Side-chain changes in a nanobody directed at a bacterial DUF5615 protein

The target was a bacterial DUF5615 domain-containing protein: MKFLVDAQLPRNVALILQSAGYDTIHTKDLPNRNATTDEEINTISIQESRIVISKDSDFFDSFIISQQPYKLLQVTTGNIKNTELEAIFIKNLPQLIELFQQYSVIEMSRDTIIVHQ

The starting binder was a nanobody (VHH) of 124 residues: DVQLVESGGGLVQAGGSLRLSCAASGFTFSNEAMYWGRQAPGKGREWVSGISLSGSVAAYASSVKGRFTISRDNAKNTLYLQMNNLKPEDTALYYCARVPYEDGTIDLNWDNHWGQGTQVTVSS

Modelled complex:
Amino acid sequence: MKFLVDAQLPRNVALILQSAGYDTIHTKDLPNRNATTDEEINTISIQESRIVISKDSDFFDSFIISQQPYKLLQVTTGNIKNTELEAIFIKNLPQLIELFQQYSVIEMSRDTIIVHQ
Amino acid sequence: DVQLVESGGGLVQAGGSLRLSCAASGFTFSNEAMYWGRQAPGKGREWVSGISLSGSVAAYASSVKGRFTISRDNAKNTLYLQMNNLKPEDTALYYCARVPYEDGTIDLNWDNHWGQGTQVTVSS
């Protein structure tokens, strides 16, 4: 199971996933870094079977319209401290891994996880 | 009615081991992730560990990683915490909590869904 973490999320989210044994890249590791386009992210996601993790609702829209990215974790936690966001990922990683074996679009807020499809 | 009953706590010397159990009833145990939490005297509640509904994926707080192992037996509706190399700072009331799942939604406010707890006291 592989991941691609969008630039709006801290690099430590990618490190948490890597430490758990999952092949994970952050958009800052890509040639265009913060200028990496949504289309480029979707292309990498499809080609490498990477679950995209993003706060940007545009990925949800592109999944509905064009079945891209490969899979999506939509983060709707709002503006919280990086340490609080990291704790949410650590606590919920077991559930997220198991859900992504069956589902393609999952939303995670501070208080809930919602399975869209 | 939902019940979570923790056991296996006690007094142990630093460096020792304990195994906690949580007996669950009144819900479909195998459909929900489970957590262990603890509360030391005069401190807030601390998340310790979590496990997926199948038991295939586990996560730990940095303070216990490498020393504690969470597991579950879905046939027995029982959650476990193996605690090794215990330290005085591990002294706390330990309790299990369910992570409810209903109609495609998982409730992450775990601190409203916990048992009575079992006391662990680690002497130096």

The site comprised a helical stretch of the target, around Ile90 to Glu98, and a strand with its preceding loop, from Asp111 to Val115. The nanobody's CDR2 lay against target Pro94 and Glu98, its CDR1 met Gln95, and framework Trp47 rested on Ile90 and Lys91. CDR3 ran along the strand, where binder Gly104, Ile106 and Leu108 made backbone hydrogen bonds with target Val115, Ile113 and Asp111, respectively.

Residues are numbered sequentially along each chain, without an antibody numbering scheme. All structures and binding effects described here came from computation, and none was measured. Each trial altered the best design so far, called the template, and was compared with it.

1. With Ala33Ser and Tyr101Phe together, predicted binding went up. Binder residue 33 lay against target Gln95 both before and after. In CDR3, Tyr101 had made no steady contact, whereas Phe101 settled against target Leu99 and Val115. Losing the hydroxyl plausibly suited the ring to this nonpolar patch, although neither change was tested alone. Both entered the template.

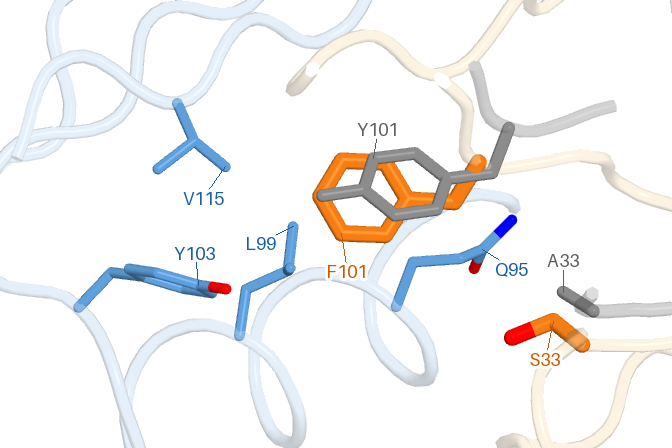
Tyr101Phe and Ala33Ser, with old side chains in gray, new ones in orange, and target Gln95, Leu99, Tyr103 and Val115 in blue. These views use one predicted model apiece and draw its polar contacts as dashes; the description keeps to bonds found in a majority of the models.

2. Given Ser54Tyr, the binder was predicted to bind far worse. Ser54 in CDR2 had hydrogen-bonded to target Glu98 through both backbone and side chain. The variant could not be placed reliably on the target, perhaps because a bulky ring could not reproduce serine's close approach to the carboxylate.

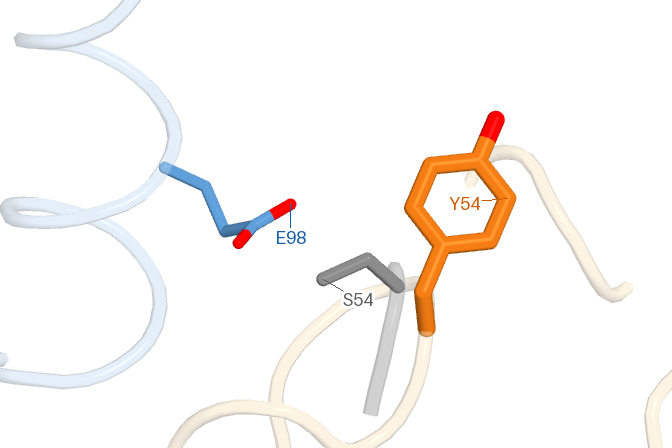
Ser54Tyr beside target Glu98.

3. Swapping in Phe101Leu left the nanobody about as good a binder in the prediction. Leucine only grazed target Leu99 and Val115, against which the ring had rested. Close aromatic packing therefore seemed dispensable here, at least with another nonpolar residue in its place. The template kept Phe101.

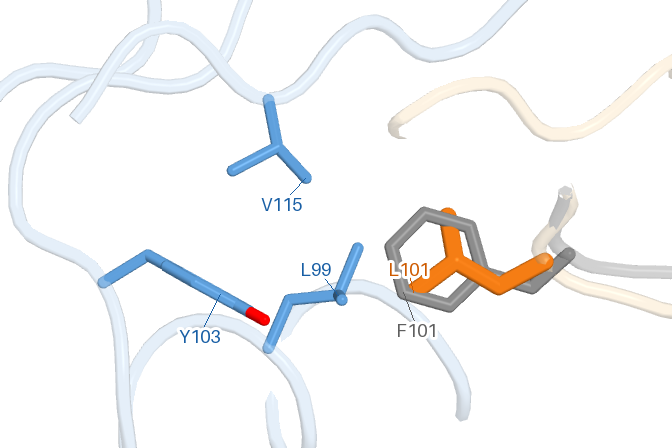
Phe101Leu with target Leu99, Tyr103 and Val115.

4. Ile106Pro yielded a binder expected to grip far less firmly than the template. Ile106 in CDR3 had touched target Gln95 and Ile113 and shared a backbone hydrogen bond with the latter. No dependable pose emerged for the variant. Proline lacks an amide hydrogen and constrains the backbone, so it probably disrupted the strand pairing.

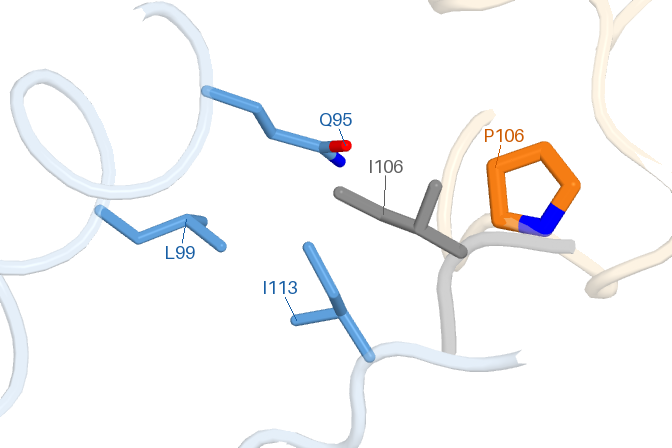
Ile106Pro among target Gln95, Leu99 and Ile113.

5. When Asn112Asp was applied to the binder, computed binding rose sharply. This CDR3 position had no steady target contact in either form. Elsewhere, binder Tyr35 lost its packing against target Lys91 and a hydrogen bond to Gln95. The contacts did not explain the gain, though the added charge may have acted at a distance or through loop shape. Asp112 was carried forward.

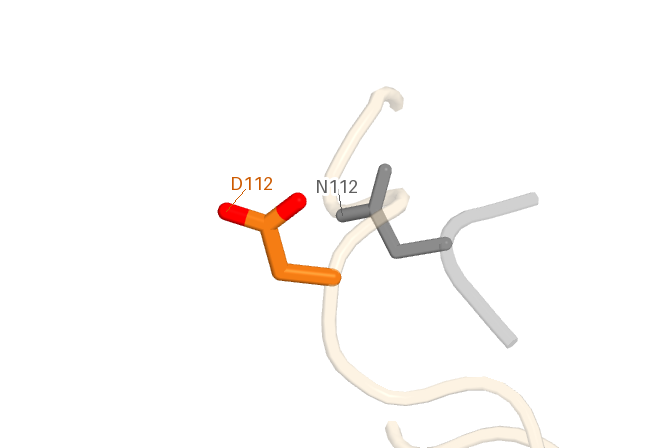
Asn112Asp in the binder, with no target residue near enough to be drawn.

6. The effect of Leu53Val was that predicted binding went down. Leucine in CDR2 had rested against target Glu98, whereas valine made a backbone hydrogen bond to it, and binder Phe101 lost a contact with target Tyr103. The shorter, branched side chain may have covered the helix less well. Leu53 stayed in the template.

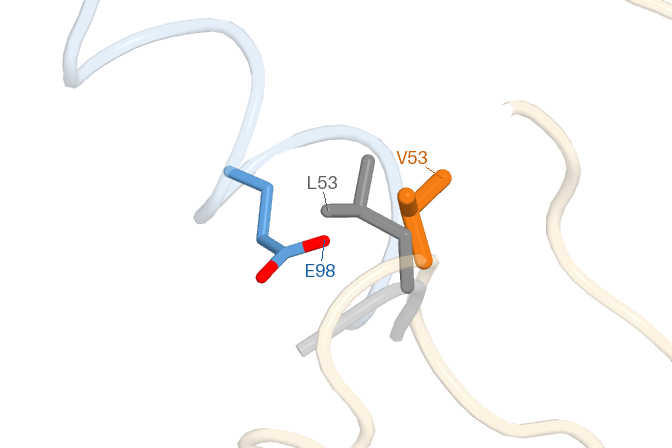
Leu53Val next to target Glu98.

7. A binder given Ala59Tyr and Gly104Phe was expected to bind much worse. Tyr59 kept alanine's contacts with target Ile90 and Pro94 and added Ala20 and Leu93. Phe104 retained the backbone bond to target Val115 while packing against it and Tyr103. Binder Tyr35 gained hydrogen bonds to target Lys91 and Asn92, but binder Phe101 parted from Tyr103. These mostly richer contacts did not account for the loss. Crowding by either ring was possible, and neither change was kept.

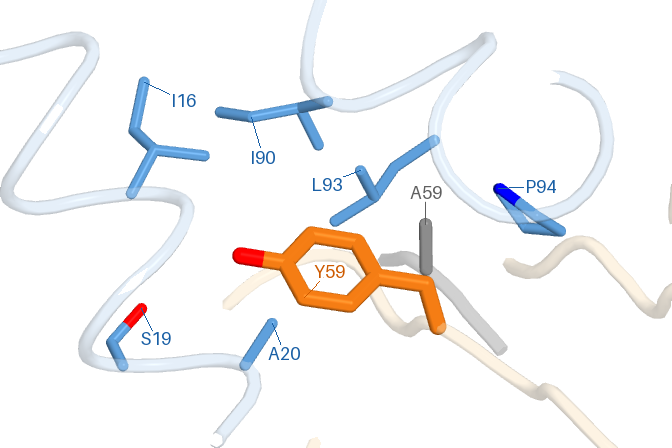
Ala59Tyr with target residues including Ala20, Ile90, Leu93 and Pro94.

8. Substituting Ser33Asp made the nanobody a far weaker binder in the model. Serine in CDR1 had sat against target Gln95, and the variant found no convincing position on the target. A carboxylate is costly to strip of water, and the neutral glutamine may have offered too little compensation.

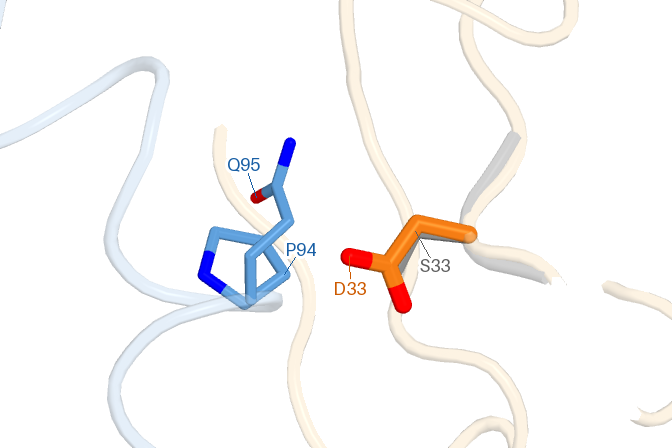
Ser33Asp laid onto the template's pose, near target Pro94 and Gln95.

9. Ser33Glu produced a binder whose predicted grip was much looser than the template's. Again no reliable pose showed what became of the contact with target Gln95. The longer acid fared badly like the shorter one, suggesting that negative charge, added bulk or both were unwelcome here. Ser33 remained.

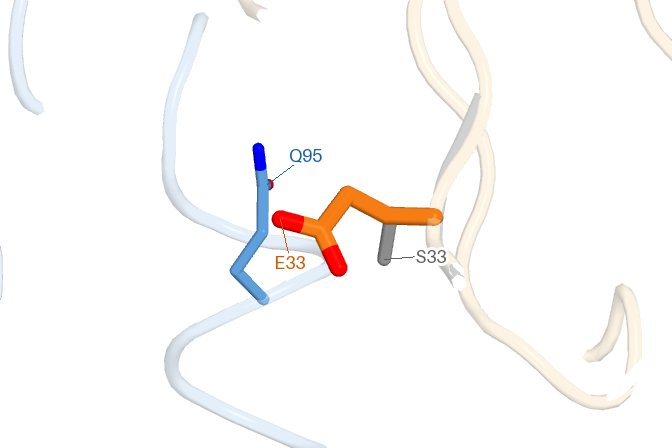
Ser33Glu overlaid on the template's pose, beside target Gln95.

10. Once Asn109Lys was applied, modelled binding fell. Asn109 in CDR3 had hydrogen-bonded to target Asp111. Lysine merely lay against that residue and formed no salt bridge, despite the opposite charges. The short amide apparently fitted the geometry better, and it was retained.

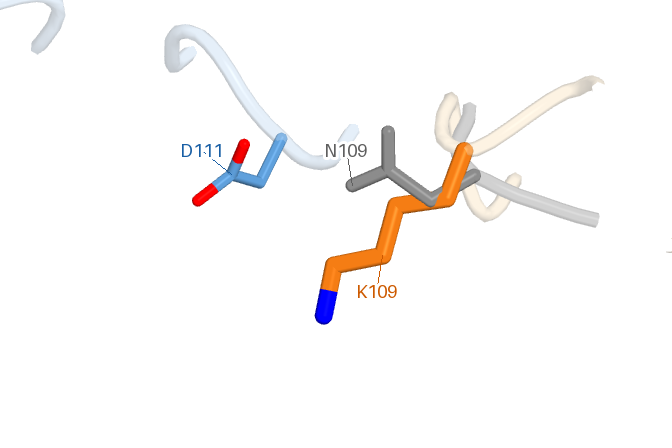
Asn109Lys with target Asp111.

11. With Ser33Gly, predicted binding stayed about where it was. Glycine scarcely reached target Gln95, so serine's closer contact seemed to contribute little. Taken with the two acids, this suggested that binder position 33 chiefly needed to be small and neutral. The template was unchanged.

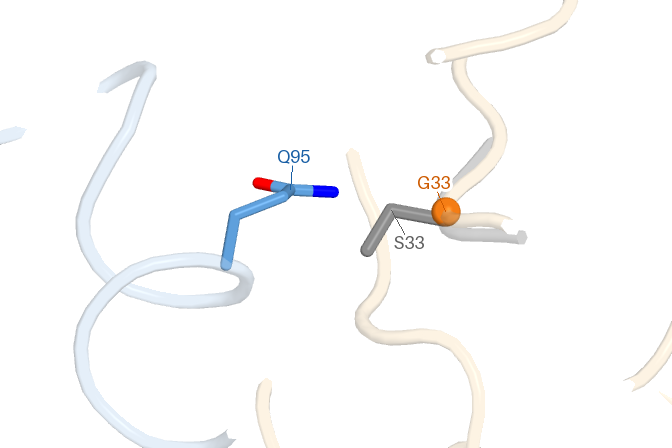
Ser33Gly near target Gln95.

12. On receiving Ser54Arg and Thr105Leu, the binder was predicted to bind far worse. Arg54 replaced serine's hydrogen bond to target Glu98 with a salt bridge and also bonded to target Gln101. Leu105 gave up threonine's packing against target Thr112 and only brushed Ile113 and Ile114. Binder Tyr35 gained contacts with target Lys91, Asn92 and Gln95. Bulk at 54 or a looser fit along the strand could have outweighed these additions, but the trial did not separate the two.

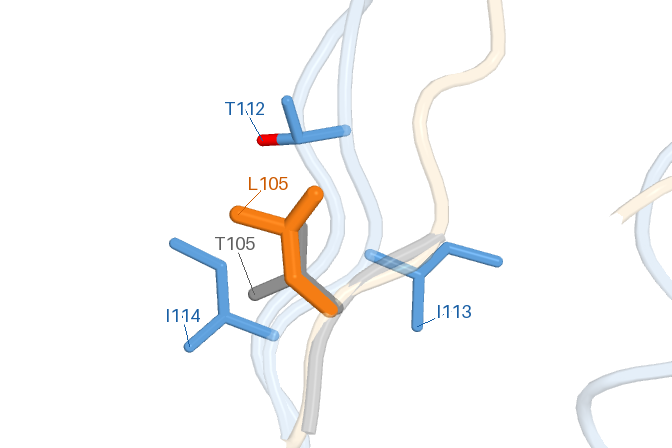
Thr105Leu alongside target Thr112, Ile113 and Ile114.

13. Introducing Val57Trp left a much weaker binder by computation. Valine in CDR2 had fitted against target Pro94 and Ile97, and the variant gave no trustworthy pose. Although this patch was nonpolar, it probably had too little room for an indole ring.

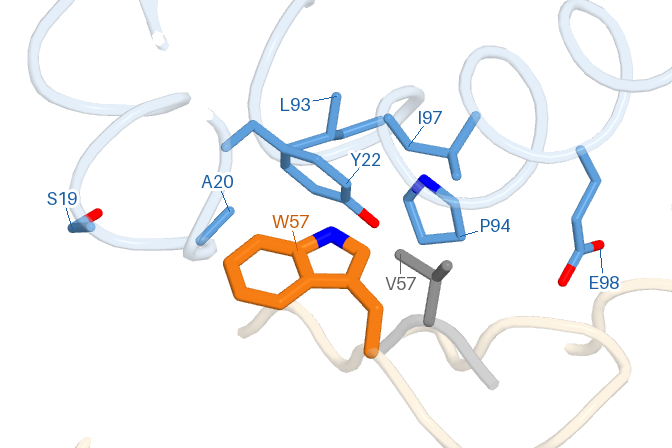
Val57Trp with target residues including Tyr22, Pro94, Ile97 and Glu98.

14. Ser52Trp gave a binder predicted to hold the target far less firmly than the template did. Ser52 in CDR2 had nestled against target Pro94 and Glu98. The variant's placement was uncertain, but so large a side chain may have kept the loop from seating on the helix.

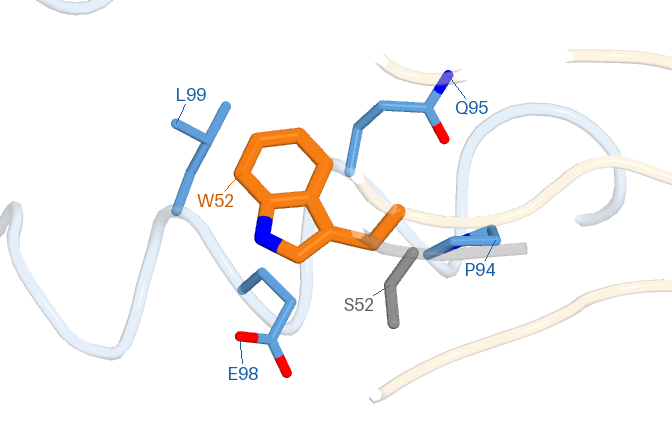
Ser52Trp among target Pro94, Gln95, Glu98 and Leu99.

15. When Leu53Arg was applied, computed binding dropped steeply. Arginine exchanged leucine's packing against target Glu98 for a salt bridge and a backbone hydrogen bond, while binder Phe101 lost touch with target Tyr103. The charge pair may not have repaid the cost of desolvation and lost nonpolar contact.

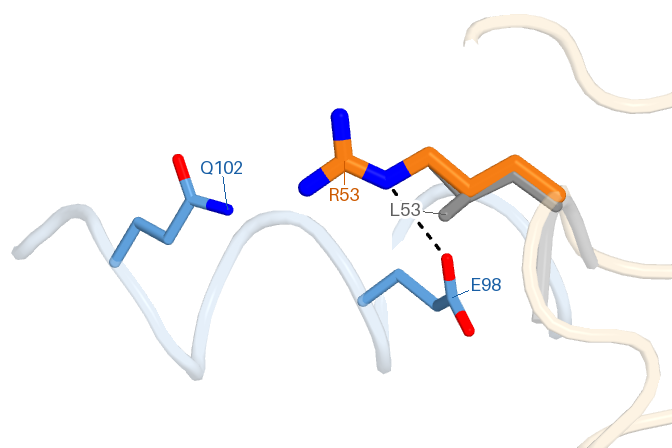
Leu53Arg with target Glu98 and Gln102.

16. Under Ile51Met and Leu108Ala together, predicted binding went far down. Binder Ile51 had only skimmed target Pro94, whereas Leu108 had lain against target Asn92, Asp111 and Thr112 and made a backbone bond with Asp111. The variant could not be positioned with confidence. Removing the leucine side chain seemed the likelier cause, though it was not tested alone.

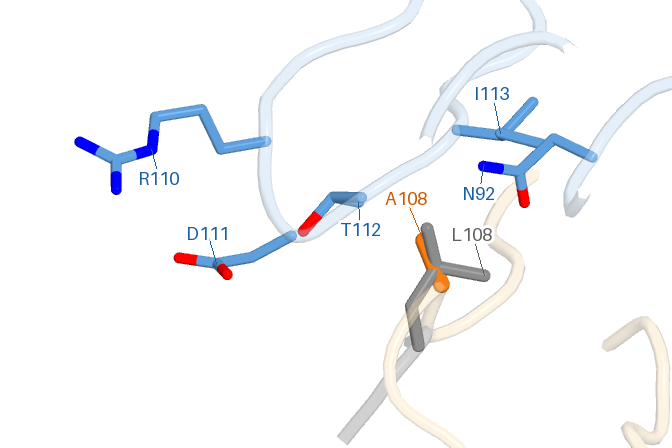
Leu108Ala with target residues including Asn92, Asp111, Thr112 and Ile113.

17. Swapping in Leu53Trp made the nanobody a stronger predicted binder. Where leucine had met only target Glu98, tryptophan spread across Gln95, Glu98 and Leu99. Its broad, uncharged face probably covered the helix in a way that neither valine nor arginine could. The change was kept.

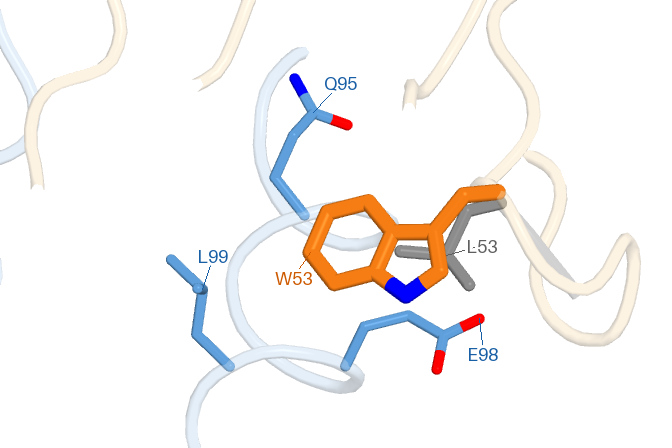
Leu53Trp beside target Gln95, Glu98 and Leu99.

The best design came from trial 17 and carried Ala33Ser, Leu53Trp, Tyr101Phe and Asn112Asp. It was predicted to bind far better than the starting nanobody, and its interface was modelled with confidence.

Its sequence was: DVQLVESGGGLVQAGGSLRLSCAASGFTFSNESMYWGRQAPGKGREWVSGISWSGSVAAYASSVKGRFTISRDNAKNTLYLQMNNLKPEDTALYYCARVPFEDGTIDLNWDDHWGQGTQVTVSS

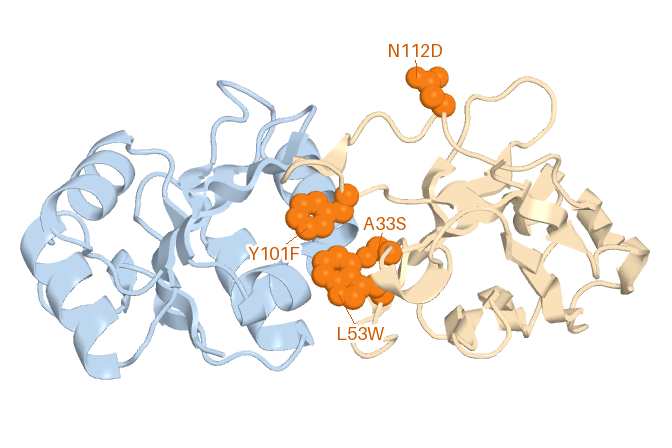
The whole final complex, with the target in pale blue, the binder in pale orange and the side chains that differ from the start as orange spheres.

Against the target's helix, the predictions favored one broad aromatic residue among compact neighbors. Binder Trp53 covered target Gln95, Glu98 and Leu99, while Ser52 and Ser54 hydrogen-bonded to Glu98. Binder Val57 and Ala59 flanked target Pro94, and Trp47, never varied, lay on Ile90 and Lys91. Binder position 33 did best when small and neutral.

Along the target's strand, they favored intact backbone pairing through binder Gly104, Ile106 and Leu108, with nonpolar side chains at the latter two and Thr105 retained. Phenylalanine or leucine served at binder position 101, and asparagine was preferred to lysine at 109. Aspartate at binder position 112 was strongly favored despite having no steady target contact.

The predictions argued against acids at binder position 33, large rings at 52, 54 or 57, valine at 53 and proline at 106. Rings at 59 and 104 and alanine at 108 were also suspect, though tested only in paired changes. No design that placed a new positive charge beside target Glu98 or Asp111 improved predicted binding, even when a salt bridge formed.